Scientist: The target is small ribosomal subunit protein uS17c: MRQNFVGMVVSNAMEKTVKVKVIRQKLHPIVLKTMKTHKNYLAHDENQLCALGDVVRIEACRPLSKHKKFSVAEIVQSKKV

The starting nanobody, numbered sequentially along its chain, is: QVQLQESGGGLVQAGGSLRLSCAASGSISSFDLEGWYRQAPGKLRELVAAIFSNGGTEYADSVKGRFTISRDNAKNTVYLQMNSLKAEDTAVYYCNALLASGNRLDAYWGQGTQVTVSS

Folding the sequences together gives this model.
Amino acid sequence: MRQNFVGMVVSNAMEKTVKVKVIRQKLHPIVLKTMKTHKNYLAHDENQLCALGDVVRIEACRPLSKHKKFSVAEIVQSKKV
Amino acid sequence: QVQLQESGGGLVQAGGSLRLSCAASGSISSFDLEGWYRQAPGKLRELVAAIFSNGGTEYADSVKGRFTISRDNAKNTVYLQMNSLKAEDTAVYYCNALLASGNRLDAYWGQGTQVTVSS
């Protein structure tokens, strides 16, 4: 199972890349507790569908660049009308 | 069942201040993310401010330095202090709260409160 997080898009100014601040991080399988962490991750948004404040699920993928090892898998809560 | 109730909206002169409140009721002890969004006529809803469970905050660039989000955990209430209000801040303001439980994400929205800034 690939590592994934749910978080809020806090920047979409970069080309095909969003910065996501995590709401909750799933822990390693051998840890009994979910730890709340609010780290920022860069995630690939190929079609540039994410807006600031969207809640998204991101998941680990093959590194797309030096600092981008996640991609947007799902927009869970969108601000689009 | 969680309900969010906004209050504090109204008519205010440019340069003035308002404080919005969002009180949560129901069987929920805490949220992972709470925030304020706004929607002006003919525009998409946009993020205004968010507060994370660790107290960290995020703001839209258009409100930085003028608006402050805060939370009173004892009252289960989130506030948006709005200073130096401008005509472009006129909108319906919505409170939003997210609860991540296991693999579920539950989202709650208030009904909205109108803020009108006159010159």

Every structure and effect on binding here is computed by a prediction model rather than measured.

The first mutant has Ser53 to Asn in CDR2 and Leu98 to Phe in CDR3. The serine hydrogen-bonds to target His38, and the leucine rests against target Val55. Is the pair predicted to be enhancing, neutral or detrimental?

Colleague: Neutral, so the starting design remains the current lead. Asn53 keeps the hydrogen bond. Phe98 reaches target Gln77 as well as Val55, but binder Asn96 loses its hydrogen bond to Gln77, so gain and loss may cancel.

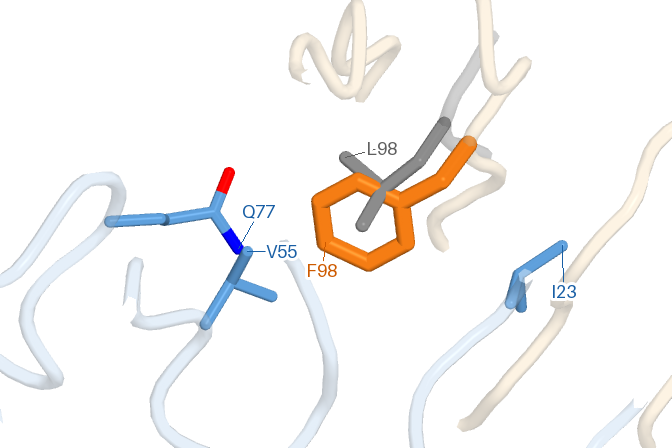
Leu98 to Phe near target Ile23, Val55 and Gln77, with the old side chain gray, the new one orange and target residues blue. Dashes in these pictures mark polar contacts in a single prediction; the description keeps to bonds found in a majority of the models.

Scientist: Next come Phe52 to Tyr in CDR2 and Ser101 to Arg in CDR3. The phenylalanine lies against target Met8, Lys21, Ile23 and His38, while the serine grazes target Arg24. How would you characterise the effect?

Colleague: Unfavourable: predicted binding suffers. The model cannot place this mutant reliably. A partly buried hydroxyl could be costly, as could a positive charge near Arg24, but the edits can't be separated.

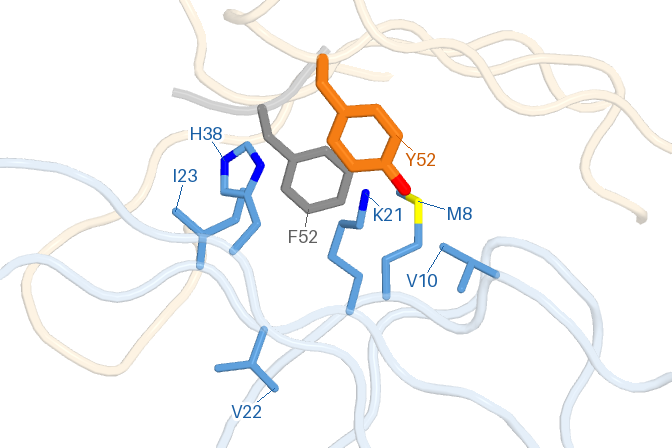
Phe52 to Tyr near target Met8, Lys21, Ile23 and His38.

Scientist: Binder Leu33, in CDR1, touches target Met8 and Ile23. Does Leu33 to Tyr bind less well than the current lead?

Colleague: Yes, less well, by prediction. Tyrosine keeps those contacts and hydrogen-bonds to the backbone of target Lys21. However, binder Ala50 leaves Met8, Glu58 loses its salt bridge to Lys21, and Asn96 loses its bond to Gln77. The larger ring probably disturbs the surrounding fit.

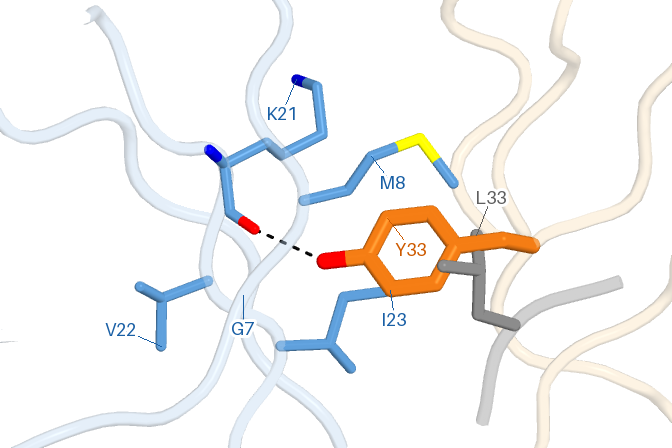
Leu33 to Tyr near target Met8, Lys21 and Ile23.

Scientist: What consequence does Phe52 to Trp have, at that position against target Met8, Lys21, Ile23 and His38?

Colleague: None to speak of in predicted binding, so it isn't kept. Tryptophan touches the same residues, suggesting room for a larger aromatic ring. Binder Ala100 gains contact with target Ile23, while Leu98 slips off target Val55.

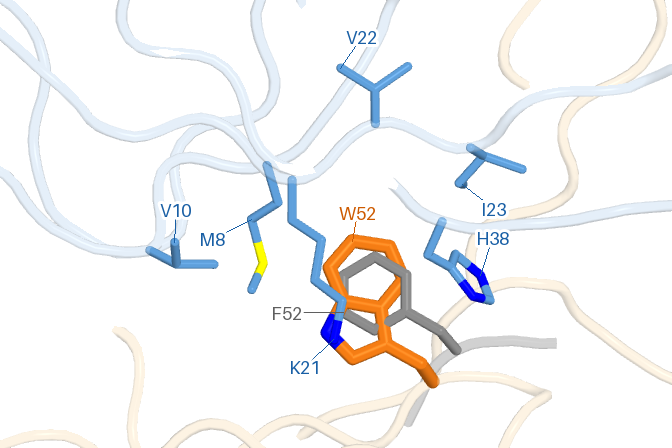
Phe52 to Trp near target Met8, Lys21, Ile23 and His38.

Scientist: Binder Glu58, in CDR2, touches target Met8 and Val10 and forms the salt bridge with Lys21. How would you classify Glu58 to Trp?

Colleague: Detrimental to predicted affinity. No dependable binding arrangement emerges. The edit removes a charge and adds a bulky ring, and this mutant alone can't tell us which matters.

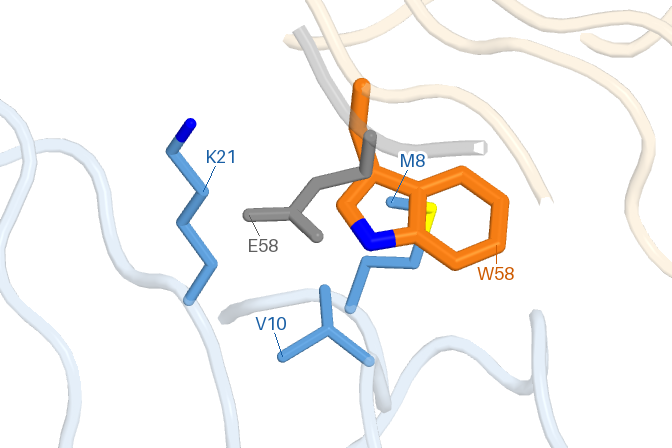
Glu58 to Trp near target Met8, Val10 and Lys21.

Scientist: Now take Asp32 to Gln in CDR1 with Phe52 to Gln. The aspartate forms a salt bridge with target Lys36, and the phenylalanine covers the patch around target Met8 and Ile23. What is the effect?

Colleague: Very unfavourable: predicted binding suffers greatly, and the model finds no convincing placement. Glutamine offers neither a negative charge nor a broad hydrophobic face, so either loss, or both, could be responsible.

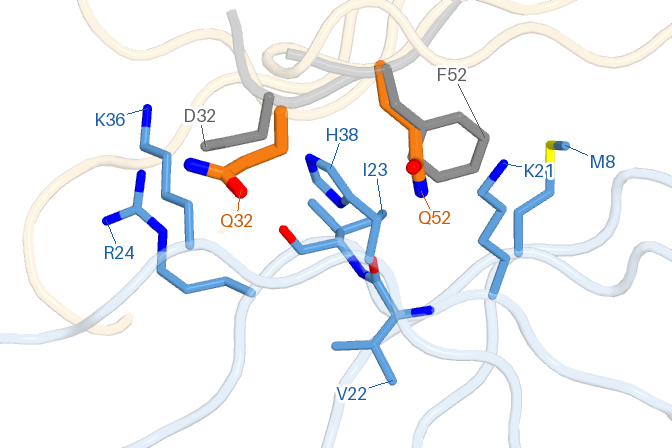
Asp32 to Gln and Phe52 to Gln, overlaid on the earlier design's pose, near target Met8, Ile23, Lys36 and His38.

Scientist: Another mutant pairs Ser53 to Gln with Asn96 to Tyr in CDR3. The old residues hydrogen-bond to target His38 and Gln77, respectively. Does it bind less well?

Colleague: No, about as well in the prediction, and the current lead stays. Gln53 only skims target Lys36 and His38, and Tyr96 takes over from binder Leu98 against target Val55. Binder Ala100 gains a backbone hydrogen bond to Lys36. The original hydrogen bonds seem replaceable.

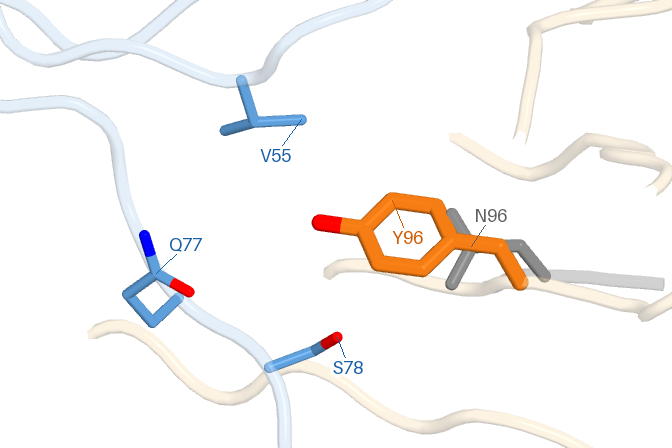
Asn96 to Tyr near target Val55, Gln77 and Ser78.

Scientist: What follows from Gly56 to Tyr in CDR2 with Leu105 to Trp in CDR3? The glycine grazes target Lys21, and the leucine sits against target Val76.

Colleague: Predicted binding becomes weaker. Tyr56 leans on Lys21, which loses its salt bridge to binder Glu58. Trp105 leaves Val76 for target Val6, Gly7 and Ile23, hydrogen-bonding to the Val6 backbone. Either ring may spoil the fit despite these new contacts.

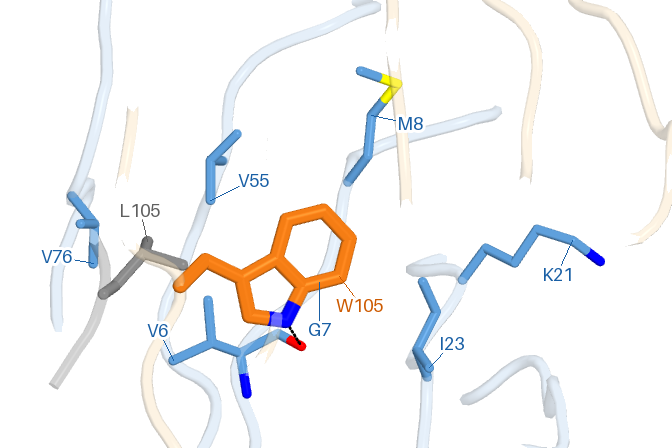
Leu105 to Trp near target Val6, Gly7, Ile23 and Val76.

Scientist: Consider Leu33 to Tyr together with Leu98 to Ile. The first leucine touches target Met8 and Ile23, the second target Val55. Enhancing, neutral or detrimental?

Colleague: Detrimental, as modelled, with no trustworthy pose. Tyr33 is unfavourable alone, so it is the likelier cause. Isoleucine doesn't rescue it, but its own effect is unknown.

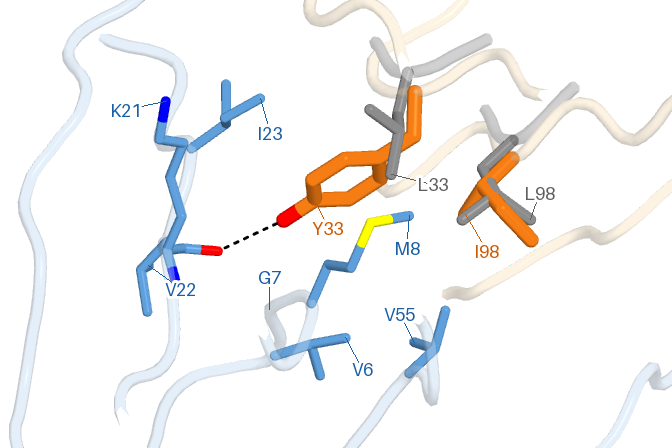
Leu33 to Tyr and Leu98 to Ile near target Met8, Ile23 and Val55.

Scientist: How would you characterise Gly56 to Leu with Asn103 to Tyr in CDR3? The old residues only brush target Lys21 and Lys26, respectively.

Colleague: Unfavourable for predicted binding. The placement is too uncertain to read contacts from. Both mutants with a large residue at binder position 56 fare worse, hinting at limited room, though each carries another edit.

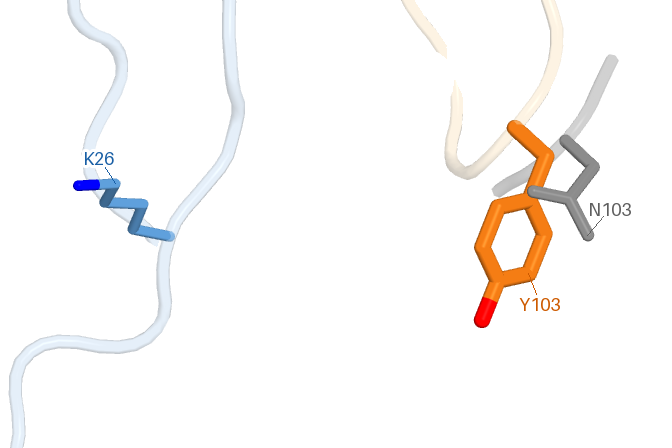
Asn103 to Tyr near target Lys26.

Scientist: Next is Phe52 to Trp with Ala100 to Leu in CDR3. The phenylalanine meets target Met8, Lys21, Ile23 and His38, and the alanine touches target Arg24. Does this bind less well?

Colleague: No, it is predicted to bind better, and it becomes the current lead with both edits. Trp52 keeps the old contacts, Leu100 settles against target Ile23, and binder Asn103 gains a backbone hydrogen bond to target Arg57. Since Trp52 alone is neutral, the gain probably comes from leucine extending the hydrophobic contact, perhaps helped by the tryptophan.

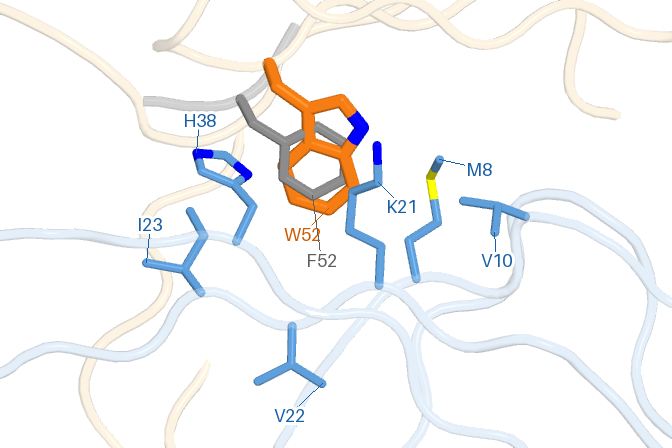
Phe52 to Trp near target Met8, Val10, Lys21, Ile23 and His38.

Scientist: On that background, what do Glu58 to Thr and Leu100 to Ile do? The glutamate touches target Met8 and Val10 and pairs with Lys21, while the leucine contacts target Ile23.

Colleague: Predicted binding is essentially unchanged, so neither is kept. Thr58 retains Met8 and Val10 without the salt bridge, and Ile100 touches target Val6 as well as Ile23. Either branched hydrophobic residue seems to suit position 100.

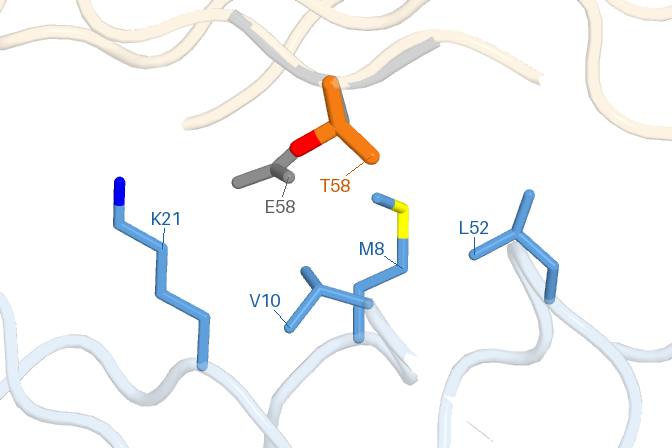
Glu58 to Thr near target Met8, Val10 and Lys21.

Scientist: And how would you classify Glu58 to Ile alone, replacing those same contacts with target Met8, Val10 and Lys21?

Colleague: Neutral in the prediction, leaving the current lead in place. Isoleucine keeps only Val10, which binder Trp52 now touches too. The salt bridge appears dispensable here, so the earlier trouble with Trp58 more likely reflects bulk.

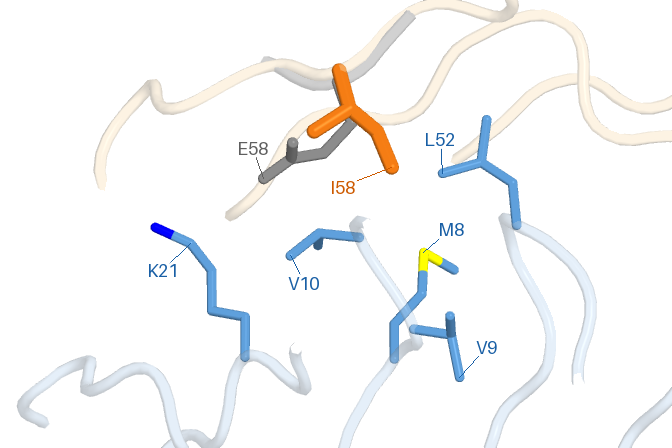
Glu58 to Ile near target Met8, Val10 and Lys21.

Scientist: In the current lead, binder Gly56 has no consistent contact with the target. What is the effect of Gly56 to Ser?

Colleague: Neutral: modelled binding is much the same, and glycine stays. Serine just reaches target Lys21. A small side chain apparently fits while adding little.

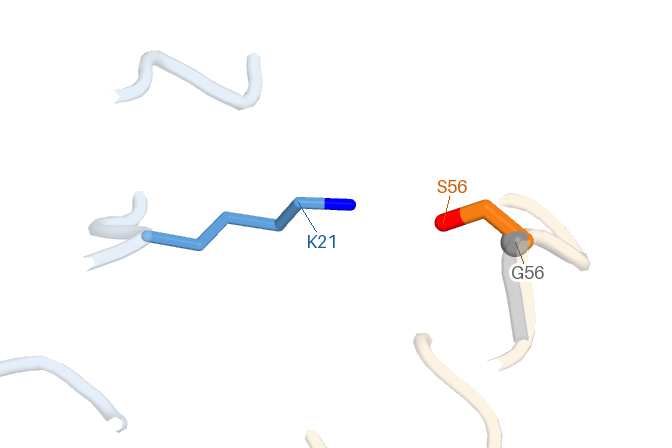
Gly56 to Ser near target Lys21.

Scientist: Does Leu100 to Asp, changing the residue that rests against target Ile23, bind less well than the current lead?

Colleague: Yes, it is predicted to bind less well. Aspartate makes only glancing contact with target Ile23 and Lys36, and the hydrogen bond from binder Asn103 to target Arg57 disappears. A short, charged side chain probably can't replace the hydrophobic contact, even with a lysine nearby.

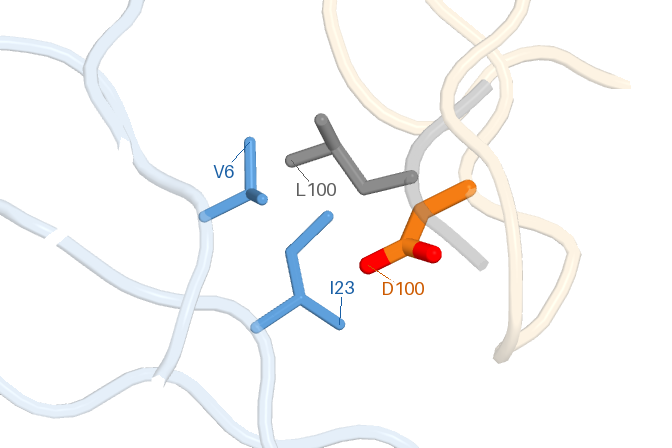
Leu100 to Asp near target Val6 and Ile23.

Scientist: What consequence does Asp32 to Val have with Ala107 to Ser in CDR3? The aspartate now touches target Ile23 besides pairing with Lys36, and the alanine skims target Gln77.

Colleague: Predicted binding becomes much weaker, with no reliable pose. Losing the salt bridge is the natural suspect, since the other mutant without a charge there also falls sharply. Neither isolates that edit, though.

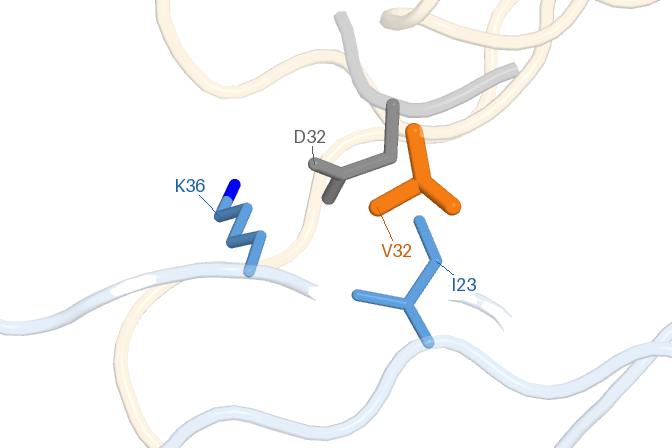
Asp32 to Val, overlaid on the earlier design's pose, near target Ile23 and Lys36.

Scientist: Binder Tyr59, in CDR2, makes faint contact with target Leu52. Is Tyr59 to Asp enhancing, neutral or detrimental?

Colleague: Predicted to be neutral, and it isn't carried forward. Aspartate's contact is equally faint, suggesting a peripheral position. The bond between binder Asn103 and target Arg57 is lost without evident cost.

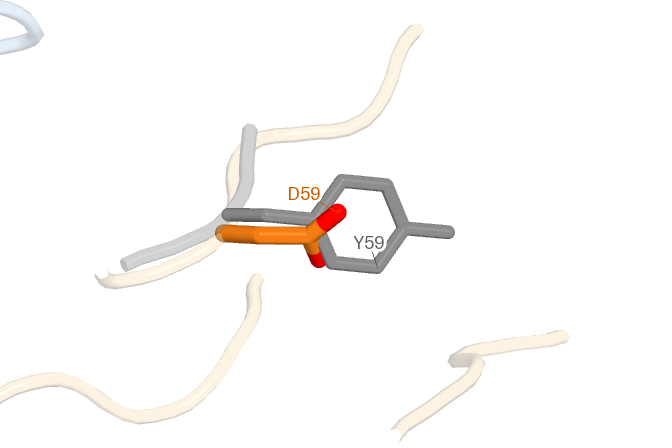
Tyr59 to Asp, with no target residue close enough to be drawn.

Scientist: Binder Ser101 has no lasting target contact in the current lead. How would you characterise Ser101 to Glu?

Colleague: Favourable: predicted binding improves, making this the current lead. Glutamate only grazes target Gln25, so its direct contacts don't explain the gain. Binder Leu100 now reaches Gln25 and Leu98 regains target Val55, although Leu105 leaves Val55 and Asn103 loses its bond to Arg57. The loop may sit better, or the negative charge may suit the nearby basic target residues.

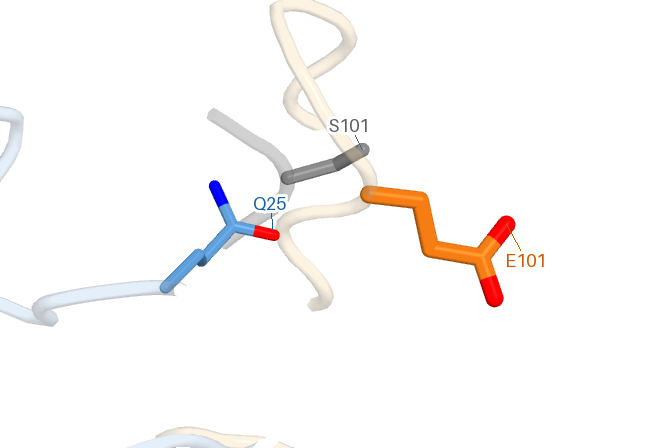
Ser101 to Glu near target Gln25.

Scientist: Take Asp32 to Glu with Leu105 to Gly. The aspartate touches target Ile23 and forms the salt bridge with Lys36, and the leucine contacts target Val6 and Val76. Does this bind less well?

Colleague: Yes, far less well in the prediction. Glu32 keeps the salt bridge, but Gly105 scarcely reaches Val76 and the binder shifts. Binder Leu100 leaves target Ile23 and Gln25, and Asn54 no longer rests against target His38. The longer acid, the missing leucine or both could be responsible; keeping the charge isn't enough in this pair.

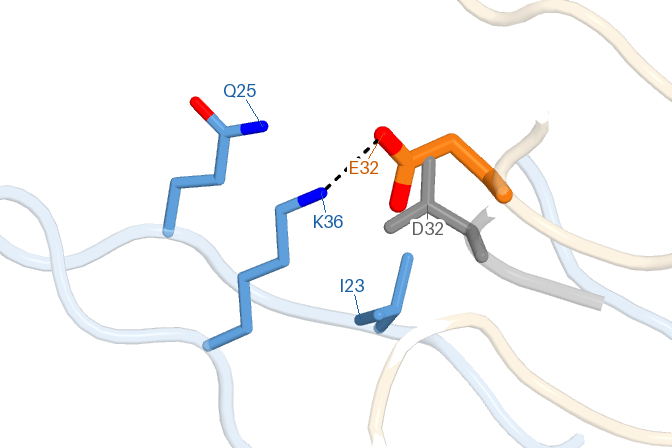
Asp32 to Glu near target Ile23, Gln25 and Lys36.

Scientist: Which design is best overall?

Colleague: The one carrying Phe52 to Trp, Ala100 to Leu and Ser101 to Glu. It is predicted to bind far better than the start, with moderate confidence in the interface. Its sequence is: QVQLQESGGGLVQAGGSLRLSCAASGSISSFDLEGWYRQAPGKLRELVAAIWSNGGTEYADSVKGRFTISRDNAKNTVYLQMNSLKAEDTAVYYCNALLLEGNRLDAYWGQGTQVTVSS

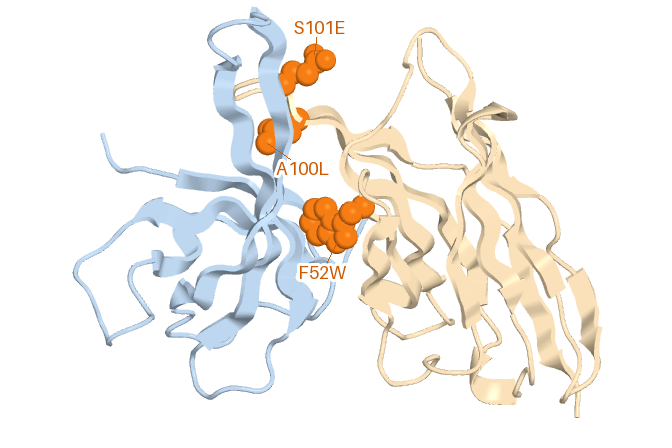
The whole final complex, with the target pale blue, the binder pale orange and side chains that differ from the start as orange spheres.

Scientist: So what does this target want from a binder?

Colleague: The predictions favour hydrophobic cover for its strands around Val6, Met8 and Ile23. On the binder, that means Phe or Trp at 52, Leu at 33, and Leu or Ile at 100. They also favour Glu at 101, and keeping Asp32 against target Lys36 and Leu105 against target Val6 and Val76, though those last two are only changed alongside other edits.

The binder's framework contributes too, with Tyr37 and Leu47 against target Gly53, Leu44 and Arg45 along the loop around target Lys79, and Trp109 against target Gln77. No edit tests those contacts. Binder positions 53, 59, 96 and 98 appear more tolerant, and position 58 manages without its charge.

The predictions argue against Tyr at 33, Trp at 58 and Asp at 100. Less certainly, they discourage large residues at 56, Tyr or Gln at 52, replacing Asp32, and Trp or Gly at 105. Added bulk seems to pay only where it fits without displacing its neighbours.